# A minibinder for an archaeal aspartyl protease

The target is an aspartyl protease from unclassified Nitrososphaerota.

Target sequence, possibly a single domain: MKIQLEAQNGVYLAACMLNGQHRLLGIVDSGASNSYVTAETRKRADLEPTGRSQTFMCIHGMLHKDARLTAYRGLLTLGTRSGSGTVYEIDARLAVGGLSVGAVLGRDVLRNFNVALNWLDGTGFLEDAGRG

Starting binder: MSKRKRKKKEAIDNIMYILKEYGDISEKYLKQLVSVRDQILASDDKEELLKLRDKLEEVYNAAVKERPISDENYQKVVKNFVQVSDVIEKYVNS

This is the structural model for those sequences.
Amino acid sequence: MKIQLEAQNGVYLAACMLNGQHRLLGIVDSGASNSYVTAETRKRADLEPTGRSQTFMCIHGMLHKDARLTAYRGLLTLGTRSGSGTVYEIDARLAVGGLSVGAVLGRDVLRNFNVALNWLDGTGFLEDAGRG
Amino acid sequence: MSKRKRKKKEAIDNIMYILKEYGDISEKYLKQLVSVRDQILASDDKEELLKLRDKLEEVYNAAVKERPISDENYQKVVKNFVQVSDVIEKYVNS
Repeated sequence: MKIQLEAQNGVYLAACMLNGQHRLLGIVDSGASNSYVTAETRKRADLEPTGRSQTFMCIHGMLHKDARLTAYRGLLTLGTRSGSGTVYEIDARLAVGGLSVGAVLGRDVLRNFNVALNWLDGTGFLEDAGRG
Repeated sequence: MSKRKRKKKEAIDNIMYILKEYGDISEKYLKQLVSVRDQILASDDKEELLKLRDKLEEVYNAAVKERPISDENYQKVVKNFVQVSDVIEKYVNS
């Protein structure tokens, strides 16, 4: 199975699901080891905190620099594949092309896929390697 | 009709068009979505509108379970659900 991607303003977005209930657009970010959700997403989904936090270094100009981020229980699903079940709340409002973006999809989700991005024409895909 | 009410109506009408065009929704669930749409259009209550937004998504979740669609069409549907959610959030916070 392939999920087709097109870049919008230099950013690849994918539809994802949070806790089997909330549909979001998420940034495909293979440079992030963990996945993030916005404060709005955390509130809407009423995510349960894990009681843990982690300090993150700046990974993009859009994310916090040296920020301590609270971990919440949140299962992000992309197609039939799921992340770790832990997400971190970022204190930022994300929008691409006028659309709200509720999540950043890191490697806990993306490692389930062959990730192909063609920057020259702004296309790409996520391919689920478990279904040949 | 005020600008904000017009924007709410336009977003809801647009998602209904997108669902008819790309969603492959049975008549049973389409009628439920139309009922939720009508309630959204008639409401000015913040808590009610936020619950109706979630209800709209819940009904669609059941519909897509019944009749899965292509990944391409699914991406279009999700983008438009996000747009409706954004408009409702702006409406209730204005």

Every structure and binding effect described here is computed rather than measured.

## Contacts with target R44 and S100

The starting binder is the first reference, the design against which changes are judged. The first change is R53H, in binder helix 3, where R53 lies against target R44 although both are positively charged. It is predicted to weaken binding. The variant has no reliable modelled placement, so its contacts cannot tell us why.

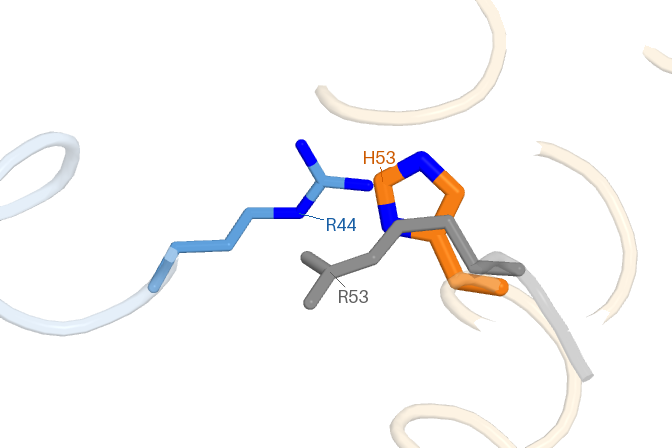
R53H beside target R44, with the old side chain in gray, the new one in orange and the target in blue. Throughout, dashed lines are the polar contacts of just the one model drawn; the discussion ignores those that don't recur across predictions.

D86L, in binder helix 4, replaces an aspartate that hydrogen-bonds to the side chain and backbone of S100, in a target loop. Computed binding goes down. The new pose is uncertain, but a leucine side chain cannot form those bonds, which is a plausible cause.

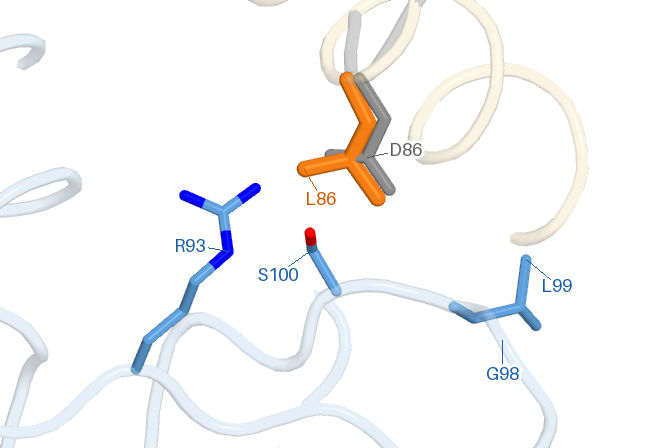
D86L, superimposed on the earlier design's pose, with target R93, G98, L99 and S100.

R53K exchanges the arginine next to target R44 for another positive residue. This design comes out behind in the prediction, again without a dependable pose. Since lysine keeps the charge, arginine's shape may be what matters.

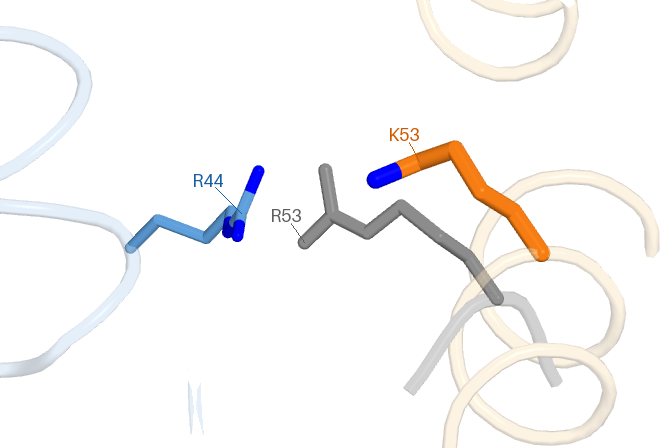
R53K with target R44.

## Helix 4 along the target's strands

Q75L replaces a binder glutamine that touches A15, in a target strand, and hydrogen-bonds to its backbone. Predicted affinity is much higher, and this design becomes the reference. L75 gives up the hydrogen bond but spreads across target Q4, L5, E6 and A15. Binder K79 also gains a salt bridge with target E6, and binder V82 reaches target L99. Leucine probably seats the helix better against the strands, where even polar residues offer carbon atoms for packing.

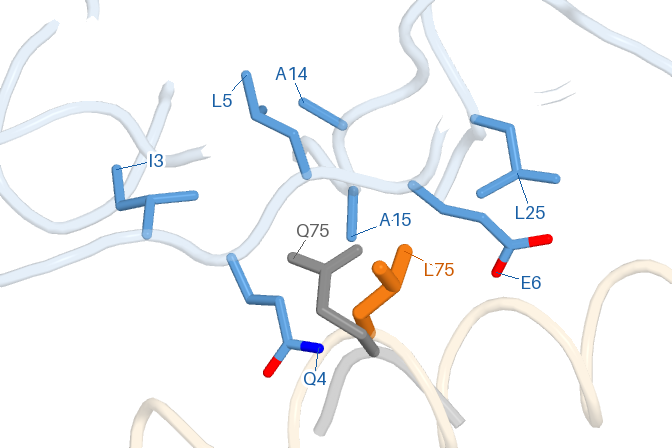
Q75L among target Q4, L5, E6, A15 and their neighbours.

V82I enlarges a binder valine that sits against target L25, L99 and S100. The change is predicted to destabilize the complex. Isoleucine keeps the same partners, but binder L75 loses touch with target A15, suggesting that the extra bulk nudges the helix.

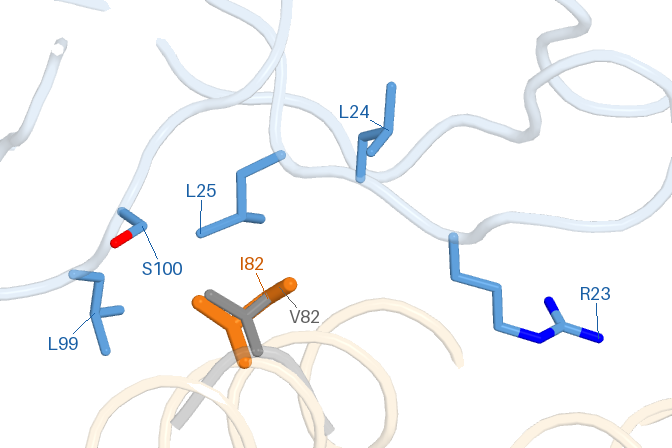
V82I with target R23, L24, L25, L99 and S100.

## Helix 3 opposite target H22, R23 and R44

Binder E57 hydrogen-bonds to target H22 and the backbone of target R23, and forms a salt bridge with target R44. With E57W, predicted affinity is lower. Tryptophan rests on R23 but makes none of those polar links, and binder R53 and D54 lose their contacts with R44. Added packing along helix 4 apparently does not compensate.

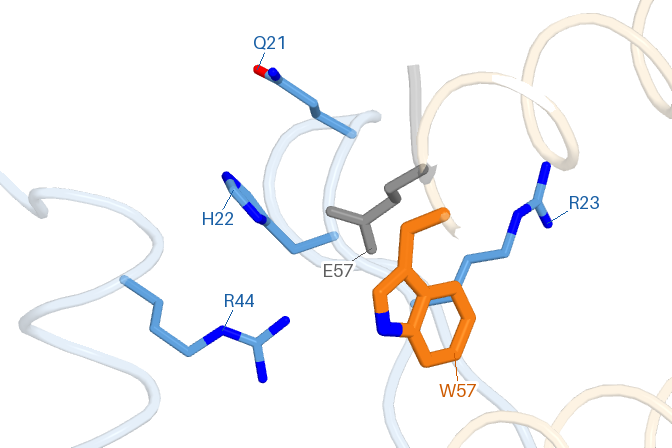
E57W with target Q21, H22, R23 and R44.

E57S puts a small polar residue into that same network. Computed binding drops sharply. Serine makes no lasting contact with the target, probably because it is too short to reach glutamate's partners.

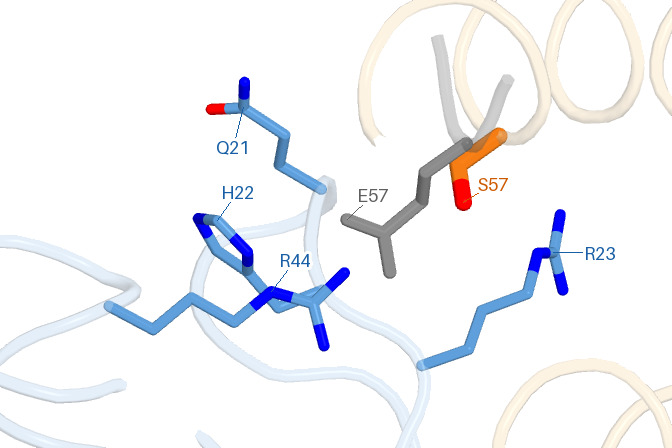
E57S facing target Q21, H22, R23 and R44.

R53A trims the binder arginine lying on target R44 to a methyl group. The design comes out far behind in the prediction. Alanine has no stable target contact, and binder E57, V82 and D86 each lose an interaction too. Together with histidine and lysine, this suggests that arginine's long side chain and flat tip help position the binder. Arginines can stack despite their like charges, especially with acidic residues nearby.

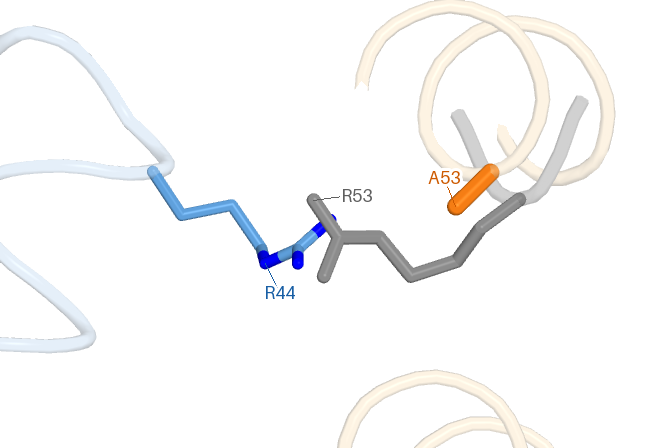
R53A next to target R44.

## The target's N-terminal strand

D71S shortens a residue in binder helix 4 that only grazes target M1 and K2. The change is predicted to strengthen binding and joins Q75L in the reference. S71 hydrogen-bonds to the backbone of target Q4, while binder L75 and V82 lose contact with target A15 and L99, respectively. The small hydroxyl side chain may allow a closer approach to the strand, outweighing the lost packing.

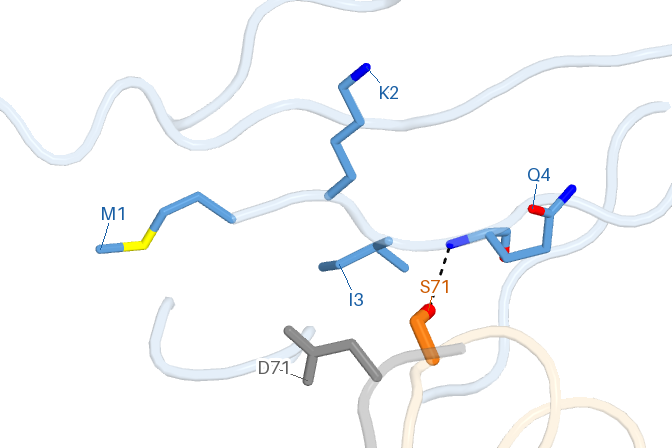
D71S with target M1, K2, I3 and Q4.

## Around target R23

In this reference, binder E57 touches target R23, hydrogen-bonds to its backbone and pairs with target R44. E57Q removes the charge while nearly preserving the shape. Predicted affinity is lower. Glutamine retains the interactions with R23, which points to the missing salt bridge as the cost.

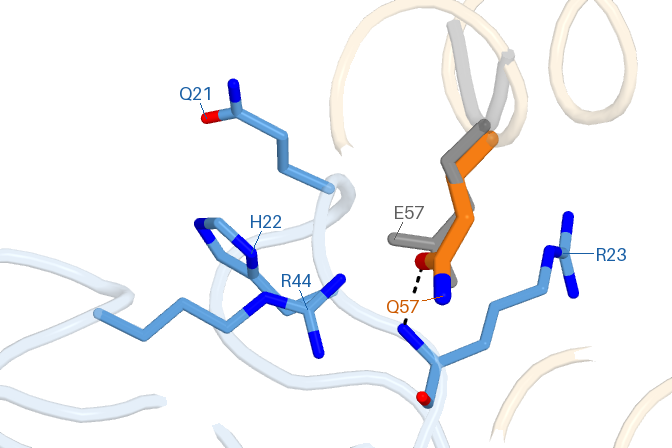
E57Q with target Q21, H22, R23 and R44.

E57H substitutes an imidazole ring for the glutamate spanning target R23 and R44. It is predicted to destabilize the complex substantially. Histidine merely brushes R44 and leaves R23, so it seems to do neither of glutamate's jobs.

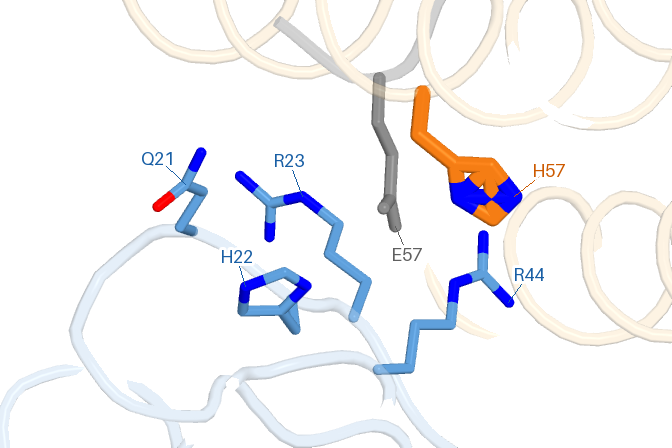
E57H near target Q21, H22, R23 and R44.

Y74E, in binder helix 4, replaces a tyrosine that lies on target A15 and R23 and hydrogen-bonds to the latter. Computed binding goes up, making the reference D71S+Y74E+Q75L. E74 forms a salt bridge with R23. Binder E57 also regains its hydrogen bond to target H22, and binder V78 meets target L25. An opposite charge appears to suit this side of the arginine better than an aromatic ring.

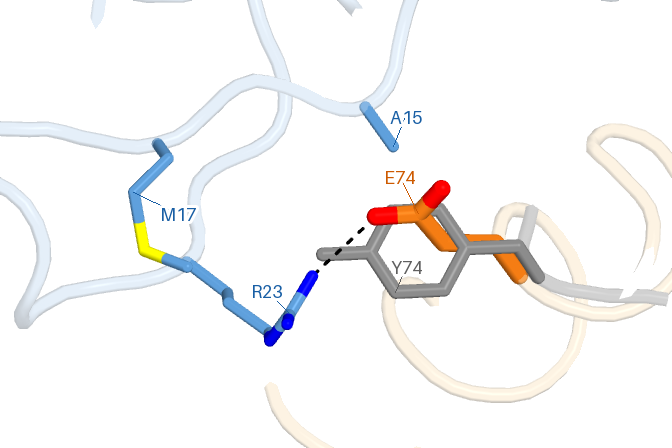
Y74E with target A15, M17 and R23.

Y60F removes the hydroxyl from a tyrosine in binder helix 3 that leans on target R23. The change is predicted to weaken binding greatly. Phenylalanine still touches R23, but binder R53 loses its packing with target R44 and binder E57 leaves target H22, while other contacts form elsewhere. The hydroxyl has no evident hydrogen bond to the target, so the contacts do not readily explain so large a loss.

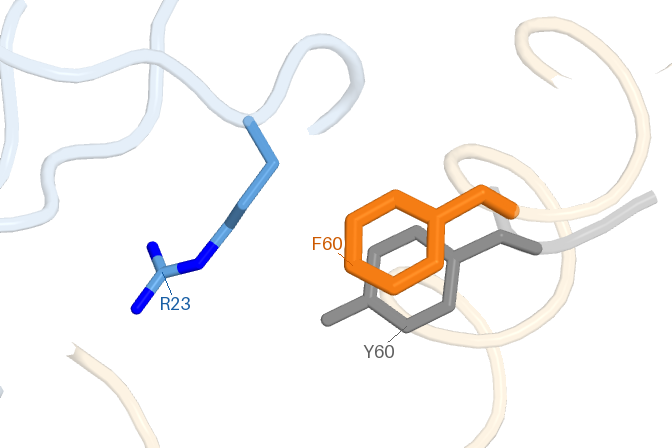
Y60F and target R23, with the old binder superimposed on the new pose.

## The middle of helix 4

L75P replaces the binder leucine that now contacts target Q4 and E6. Predicted affinity is far lower. Proline touches only Q4, binder S71 loses its hold on target I3 and Q4, and binder K79 no longer packs against target E6. Proline lacks the backbone NH that a helix uses for hydrogen bonding, so local distortion is a likely cause.

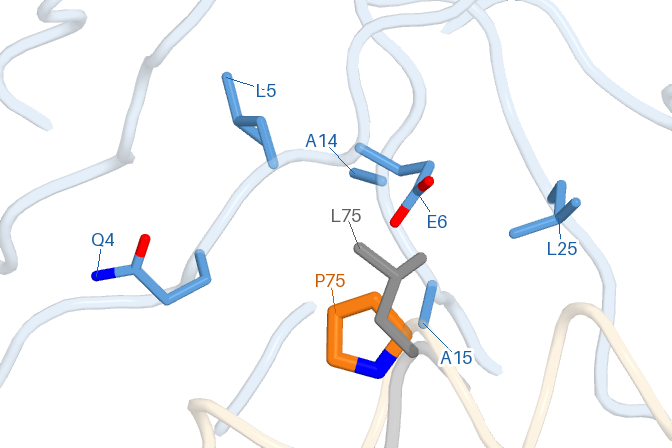
L75P with target Q4, L5, E6, A14, A15 and L25.

F81L alters a binder phenylalanine that makes no consistent contact with the target. The design comes out ahead in the prediction and becomes the reference. L81 reaches target R23, and binder L75, V82 and D86 gain packing against target A15, L99 and S100, respectively. The smaller side chain may let helix 4 settle more closely along its length.

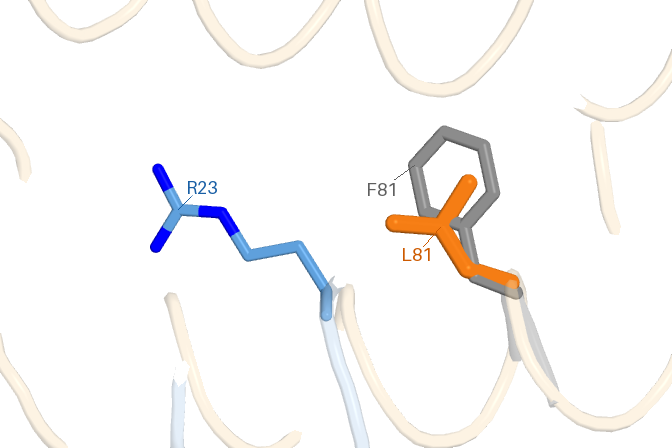
F81L beside target R23.

## Between target H22 and R44

E57L puts a hydrophobic residue in place of the binder glutamate linking target H22, R23 and R44. Computed binding goes down. Leucine keeps only the packing against R23. Binder S85 gains a hydrogen bond to R44, but binder L75 and V78 lose contacts with the target's strands. Every replacement at position 57 loses the salt bridge, and those that still lie against R23 (W, Q and L) suffer less than those that do not (S and H). Both charge and reach therefore seem to count.

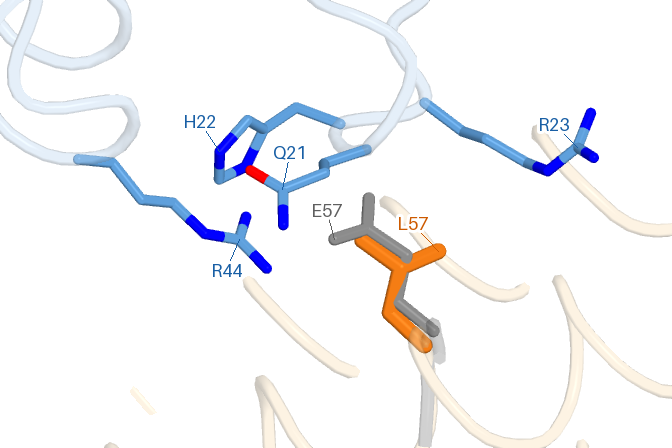
E57L with target Q21, H22, R23 and R44.

## The interface as a whole

The best design is D71S+Y74E+Q75L+F81L. Its predicted affinity is much higher than the starting binder's, and its interface is modelled with confidence.

Final binder: MSKRKRKKKEAIDNIMYILKEYGDISEKYLKQLVSVRDQILASDDKEELLKLRDKLEEVYNAAVKERPISSENELKVVKNLVQVSDVIEKYVNS

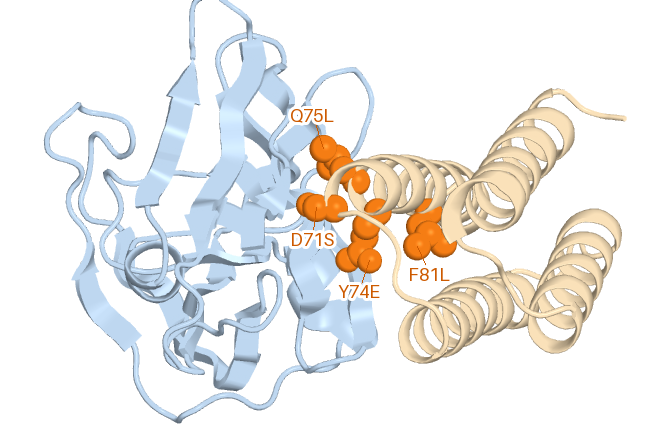
The final complex, with the target in pale blue, the binder in pale orange and side chains that differ from the start as orange spheres.

The predictions favor a binder that surrounds target R23 from helices 3 and 4. Glutamate at binder position 74 pairs with its charge, while tyrosine at 60 and leucine at 81 pack against it. Glutamate at 57 ties its backbone to target H22 and R44, and arginine at 53 lies alongside R44.

Along binder helix 4, the predictions prefer a small hydrogen-bonding serine at 71 for the backbone of target Q4, and leucine at 75 to cover the strands. Valine at 82 fits against target L25 and L99, and aspartate at 86 supplies hydrogen bonds to target S100.

They argue against removing the charge at binder position 57, shortening the arginine at 53, or dropping the hydroxyl at 60. Proline at 75, the larger isoleucine at 82 and nonpolar leucine at 86 are also disfavored. Even conservative exchanges, such as arginine to lysine or tyrosine to phenylalanine, can lower predicted affinity for this target.